# Reshaping a nanobody against a BON domain-containing protein

We begin with a nanobody lying against the helices and loops of its target, a BON domain-containing protein from a Planctomycetales bacterium.

The target sequence: MTTDHGLAHTLPLAPNGWAPPMIDSALCDSTGRIKLLLSESPIAEVRRVRVEQDGDQVFLQGRVRTFYAKQMAQETARRANCGLHIVNSVNVD

The starting nanobody: QVQLQESGGGLVQAGGSLRLSCKASGITVSRVLMTWYRQAPGKERELVALIFPEGRTVTVDSVKGRFTISRDNVQNTVYLEMNNLKPEDTAVYYCNALDRSRGKEYWGQGTQVTVSS

Everything here, from each structure to each verdict on binding, came from computation, not measurement. Residues are numbered sequentially along each chain, not by an antibody scheme.

The nanobody used its framework as well as its loops. Framework Tyr37 hydrogen-bonded to target Asp29 and Arg33, Leu47 rested on target Arg33 and Leu36, and Lys64 formed a salt bridge with target Glu40. In CDR2, Leu50 and Phe52 covered target Leu37, Val58 met target Leu36 and Glu40, and Glu54 paired with target Arg79. CDR3 placed Leu98 against target Ala80 and Cys82, Arg100 along target Arg79, and Glu105 in a salt bridge with target Arg33.

Each variant was built on the running best, at first this design, and compared with it.

## 1. L33F + L98D + G103K

This variant ranked far lower, and yielded no reliable pose. In CDR3, Leu98 had rested on target Ala80 and Cys82, a nonpolar spot where a charged aspartate would plausibly be costly to bury. Binder Leu33 and Gly103 had only grazed the target, but both grew larger, so any of the three replacements could have contributed.

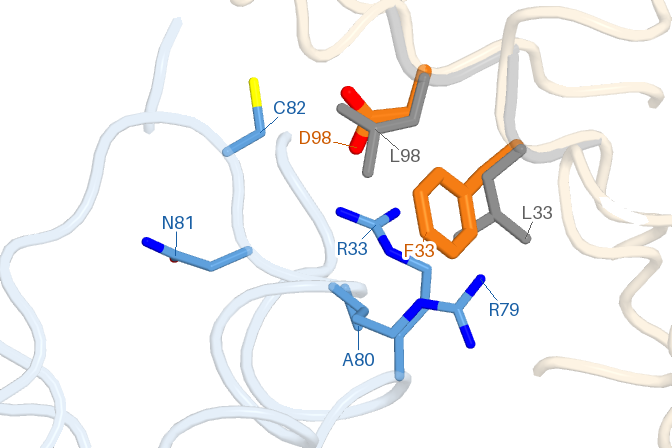
L98D and L33F laid onto the earlier pose near target Arg33 and Arg79 to Cys82, with old side chains gray, new ones orange and target residues blue. Only one of the repeated predictions is pictured each time, with dashes for its possible hydrogen bonds; the text follows the consensus of the predictions, so the two can differ.

## 2. R56K + L98F

The calculation disfavored this pair. In CDR2, lysine preserved the positive charge that Arg56 had held near target Arg79. Binder Phe98 kept target Cys82 and reached Cys28 and Asn81 but left Ala80, while binder Arg100 stopped packing on target Arg79. The ring may have fitted less neatly than leucine, although it was not tested alone.

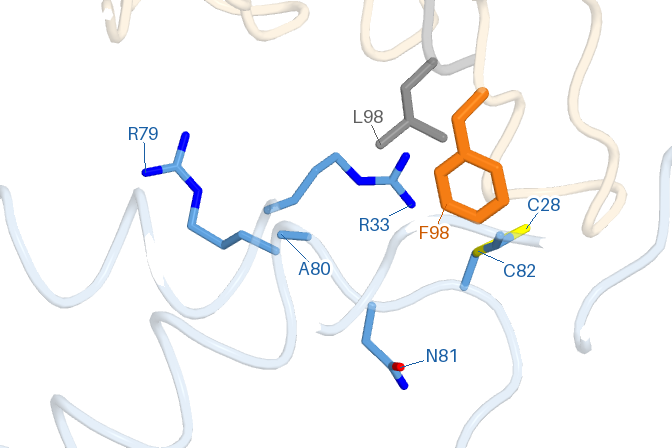
L98F among target Cys28, Arg33, Arg79, Ala80, Asn81 and Cys82.

## 3. F52V + R100E

These replacements were predicted to be helpful, and the variant became the running best. Binder Arg100 had lain among target arginines, hydrogen-bonding to the backbone of Arg78 and leaning on Arg79. Glu100 instead packed on Arg78 and formed a salt bridge with it, plausibly turning repulsion into attraction.

In CDR2, the smaller Val52 held on to target Leu37 and let go of Arg79. The pose shifted, and binder Arg56 gained a hydrogen bond to the backbone of target Glu40. We cannot divide the credit between the two replacements.

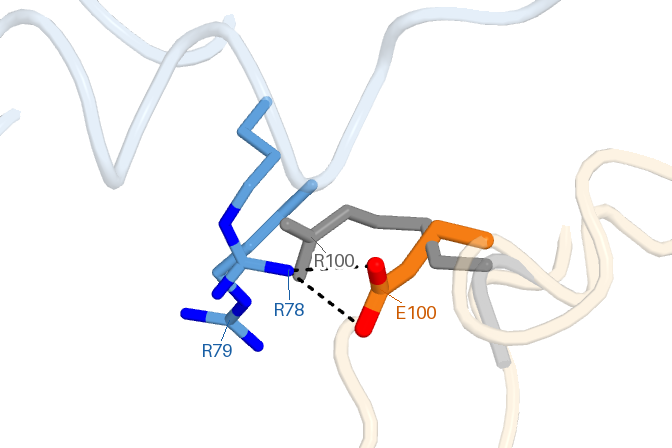
R100E beside target Arg78 and Arg79, with the old binder laid onto the new pose.

## 4. L50E + P53A

Here the design was predicted to bind far worse, with no dependable pose to inspect. Leu50 of CDR2 had covered target Leu36 and Leu37, and a glutamate would bring charge onto that greasy helical surface. That seemed the likelier cause, though losing binder Pro53, which only brushed target Arg79, could have altered the loop's shape.

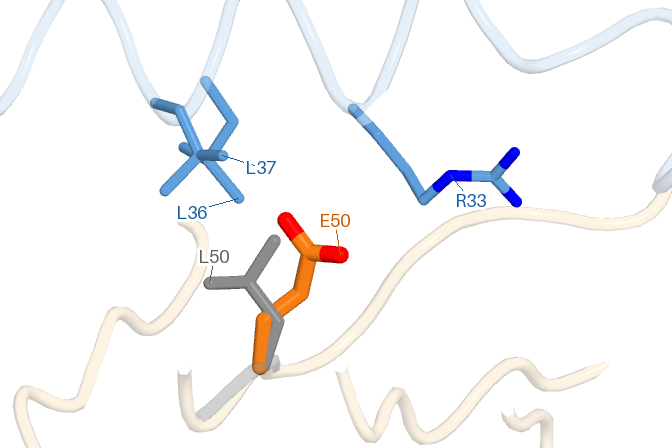
L50E laid onto the earlier pose, near target Arg33, Leu36 and Leu37.

## 5. V58A

This single replacement ranked higher and joined the running best. Ala58 of CDR2 packed on target Leu36 and Glu40, just as valine had, so the contacts did not explain the gain. One possibility is that the smaller side chain sat more easily against the helix.

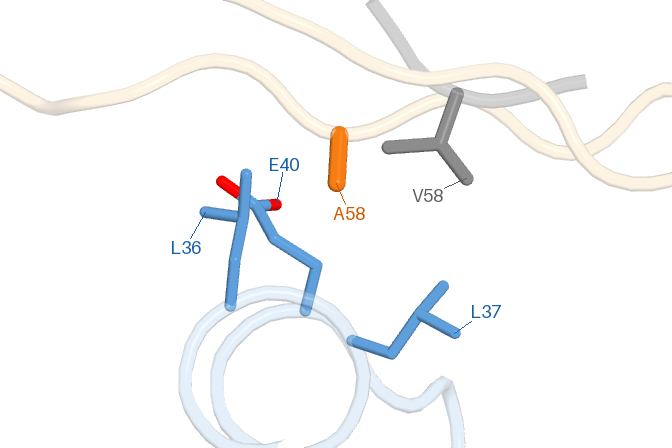
V58A against target Leu36, Leu37 and Glu40.

## 6. T35Y + V52E

The calculation strongly disfavored this variant and could not place it with confidence. Binder Val52 had packed on target Leu37, a poor partner for a charged glutamate. In CDR1, Thr35 had just skimmed target Arg33, where a tyrosine may have lacked room. Either replacement could have disrupted the fit.

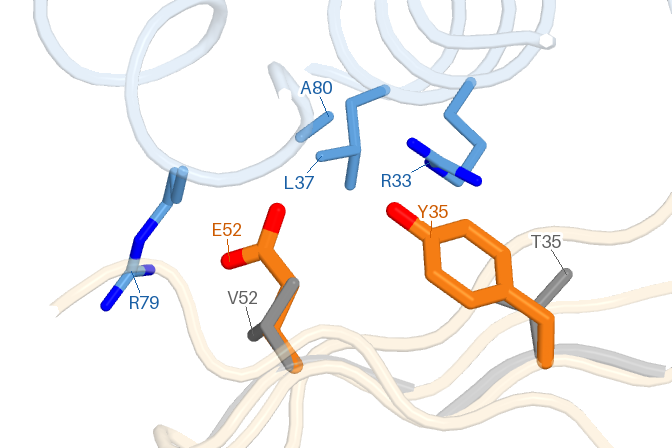
V52E and T35Y laid onto the earlier pose, near target Arg33, Leu37, Arg79 and Ala80.

## 7. T59N

This replacement was predicted to be harmless, ranking about level, and was not kept. Threonine and asparagine at this CDR2 position both made only glancing contact with target Leu36 and Glu40. Binder Glu100 lost its packing on target Arg78, at no evident cost.

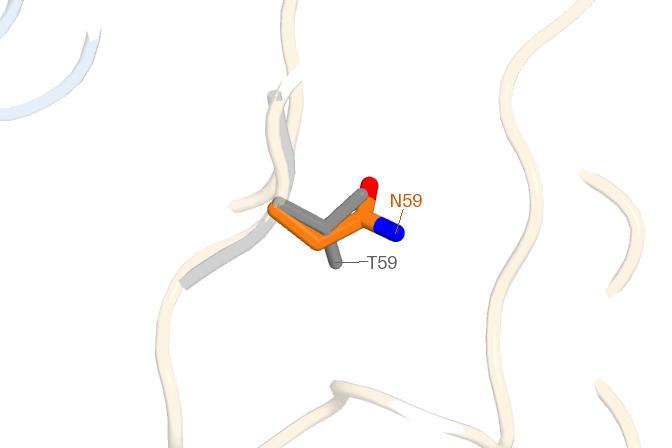
T59N with the old binder laid onto the new pose, and no target residue near enough to draw.

## 8. V52T + L98P

The pair ranked lower. Binder Thr52 still packed on target Leu37, though with a hydroxyl in place of a methyl group. Binder Pro98 abandoned target Ala80 and Cys82 for Arg33, and framework Val60 came off target Leu36. Proline's short reach and constrained backbone may have cost CDR3 a useful nonpolar contact.

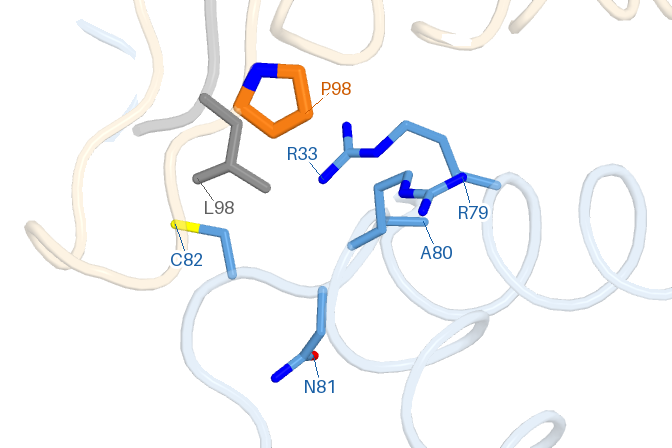
L98P near target Arg33 and Arg79 to Cys82.

## 9. V52N + L98Q

Together these were predicted to be very harmful. Binder Asn52 scarcely reached target Leu37, and Val60 again left target Leu36. Binder Gln98 retained target Ala80, lost Cys82, and hydrogen-bonded to Arg33 and the backbones of Arg79 and Asn81. Notice that new hydrogen bonds did not rescue the design, perhaps because polar groups must give up water to make them.

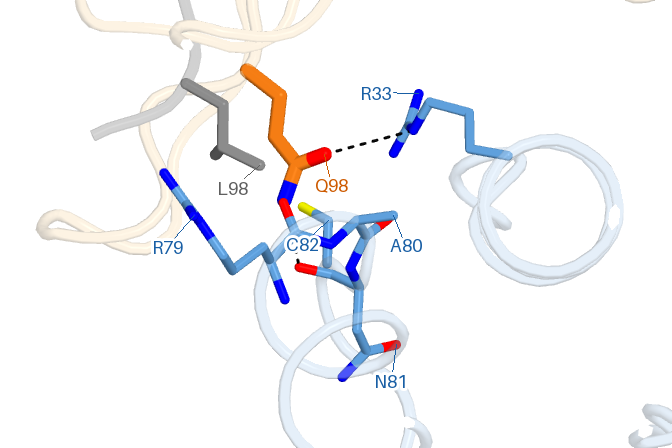
L98Q with target Arg33, Arg79, Ala80, Asn81 and Cys82.

## 10. E54D + A58W + N96D

This variant ranked far lower, without a trustworthy pose. Tryptophan would need much more room than binder Ala58 against target Leu36 and Glu40. Shortening binder Glu54 may also have strained its salt bridge to target Arg79, while Asp96 added charge where CDR3 had lightly touched target Arg33. Crowding was a reasonable suspect, but unproven.

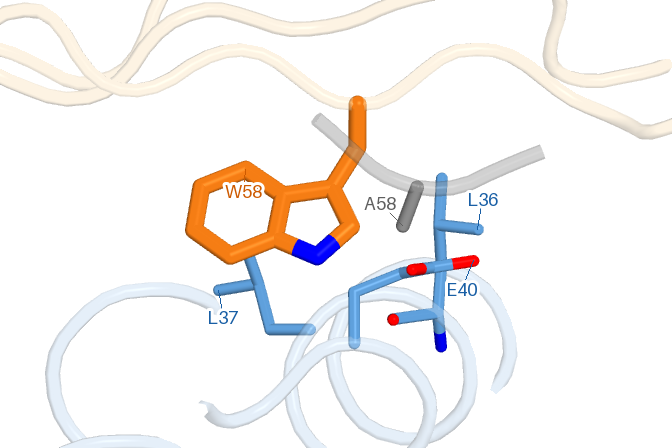
A58W beside target Leu36, Leu37 and Glu40.

## 11. P53A + E54G + G103I

The resulting design was predicted to bind worse. Glycine removed binder Glu54's salt bridge to target Arg79, and position 53 had no lasting contact before or after. Ile103 in CDR3 merely grazed target Cys82, as glycine had.

The pose shifted. New backbone hydrogen bonds appeared, but binder Leu98 stopped packing on target Ala80, and Glu100 on target Arg78. The missing salt bridge and a looser CDR2 could both have mattered.

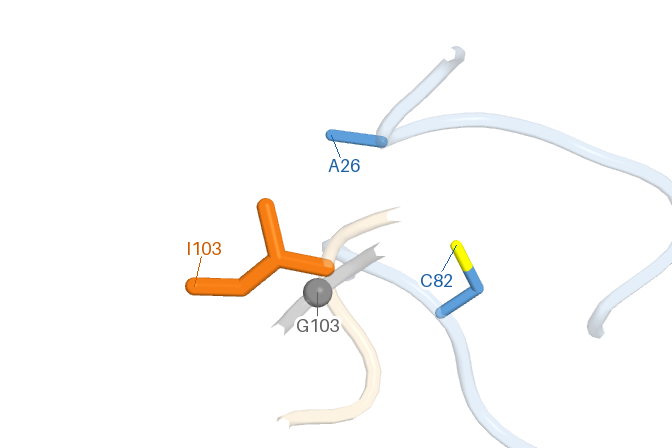
G103I near target Ala26 and Cys82, with the old binder laid onto the new pose.

## 12. T57S + A58N + Y106H

This combination was disfavored by the calculation. Binder Asn58 kept alanine's packing partners and added hydrogen bonds to target Ser39 and the backbone of Leu36. However, framework Lys64 lost its salt bridge to target Glu40, and Val60 its contact with target Leu36, suggesting that the larger residue unsettled its neighbors. Binder positions 57 and 106 had little or no contact either way.

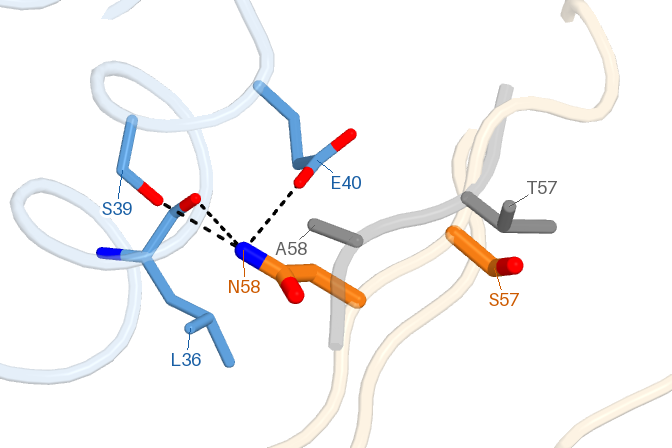
A58N and T57S near target Leu36, Ser39 and Glu40.

## 13. V52L + T57H + E100F

The calculation favored this variant, which became the running best. Binder Leu52 kept the contact with target Leu37, using a longer nonpolar side chain, while His57 made no lasting contact. Binder Glu100 had packed on target Arg78 and Arg79; Phe100 settled on Arg79 alone.

An aromatic ring can lie well against arginine, so a negative charge was apparently not required here. Binder Val60 left target Leu36 in this variant too, which cautions us against blaming that loss earlier. No replacement was isolated.

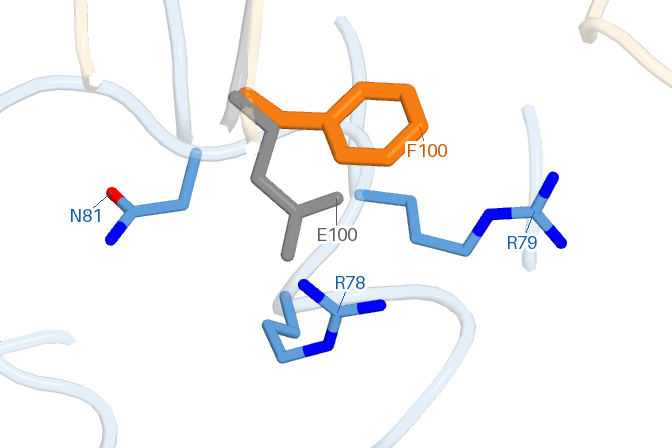
E100F near target Arg78, Arg79 and Asn81, with the old binder laid onto the new pose.

## 14. T59Y + G103V

This design was predicted to bind far worse. Binder Tyr59 stayed at the margin of target Leu36 and Glu40, while Val103 now packed on target Cys82. Elsewhere, binder Phe100 came off target Arg79, and Arg56 off target Pro42. A side chain in place of glycine may have distorted CDR3, though the tyrosine could share the blame.

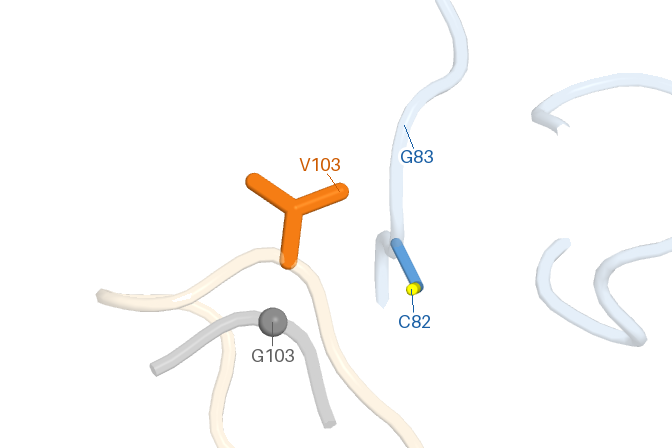
G103V beside target Cys82 and Gly83.

## 15. P53R + L98F

These replacements ranked far lower and left the pose uncertain. Binder Leu98 had nestled against target Ala80, Asn81 and Cys82, and this was another setback involving phenylalanine there. In CDR2, arginine both removed the proline and put positive charge near target Arg79, offering a separate explanation.

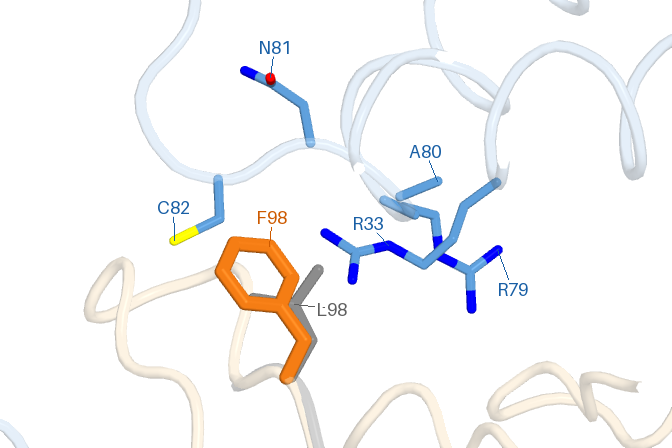
L98F laid onto the earlier pose, near target Arg33 and Arg79 to Cys82.

## 16. L52F + A58L

The pair was predicted to be strongly harmful, and the nanobody adopted a different pose. Binder Phe52 spread from target Leu37 onto Glu40, Ser41 and Pro42, while Leu58 kept target Leu36 but traded Glu40 for Leu37. Phenylalanine had been accommodated in the starting design, so the trouble may have come from the leucine or from their combined bulk.

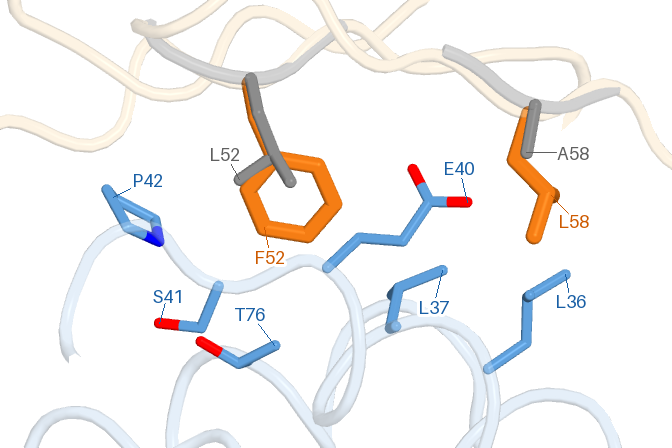
L52F and A58L near target Leu36, Leu37, Glu40, Ser41, Pro42 and Thr76, with the old binder laid onto the new pose.

## 17. A58V + F100P

This variant ranked lower. Binder Val58 touched target Leu36 and Glu40 as alanine had, but reversed a replacement that was predicted to help on its own. Binder Pro100 lacked phenylalanine's contact with target Arg79, and Arg56 slipped off target Pro42. Both replacements probably contributed.

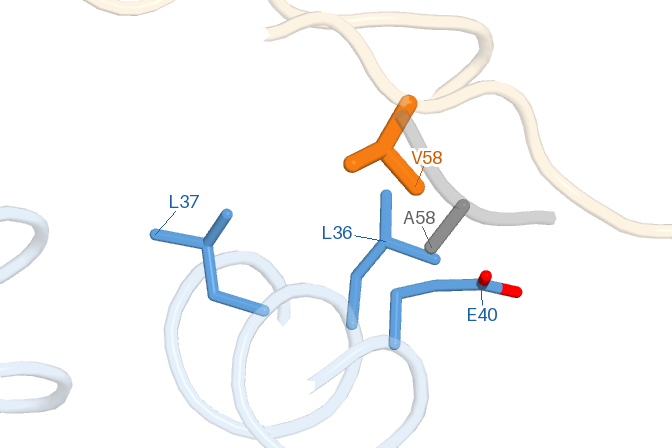
A58V against target Leu36, Leu37 and Glu40.

## What the predictions favored

The best design overall was variant 13, carrying F52L + T57H + V58A + R100F relative to the start. It ranked far higher than the starting nanobody, with a confidently modelled interface.

Its sequence: QVQLQESGGGLVQAGGSLRLSCKASGITVSRVLMTWYRQAPGKERELVALILPEGRHATVDSVKGRFTISRDNVQNTVYLEMNNLKPEDTAVYYCNALDFSRGKEYWGQGTQVTVSS

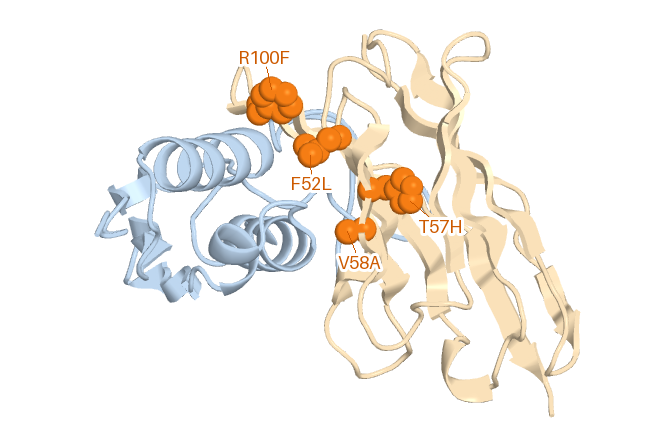
The final complex, with the target pale blue, the binder pale orange and side chains that differ from the start as orange spheres.

The predictions favored nonpolar cover for target Leu36 and Leu37: leucines at binder positions 47, 50 and 52, and a small alanine at 58, the only gain traced to a single replacement. Around target Arg79 to Cys82, they favored Leu98 on the nonpolar patch, with Phe100 lying on Arg79 and Glu54 pairing with its charge.

Other binder contacts were retained but never varied. Tyr37 hydrogen-bonded to target Asp29 and Arg33, Glu105 paired with target Arg33, and Lys64 with target Glu40. In the final model, framework Arg45, Tyr94 and Trp107 also packed on target Trp18.

The calculation disfavored variants with charged or polar residues at binder positions 50, 52 or 98, a ring at 98, anything larger than alanine at 58, or the loss of Pro53 or Gly103. Most of those replacements came in combinations, so each warning is tentative. Overall, the predictions favored well-fitted nonpolar side chains bordered by complementary charges, and extra hydrogen bonds or bulk were no guarantee of a higher rank.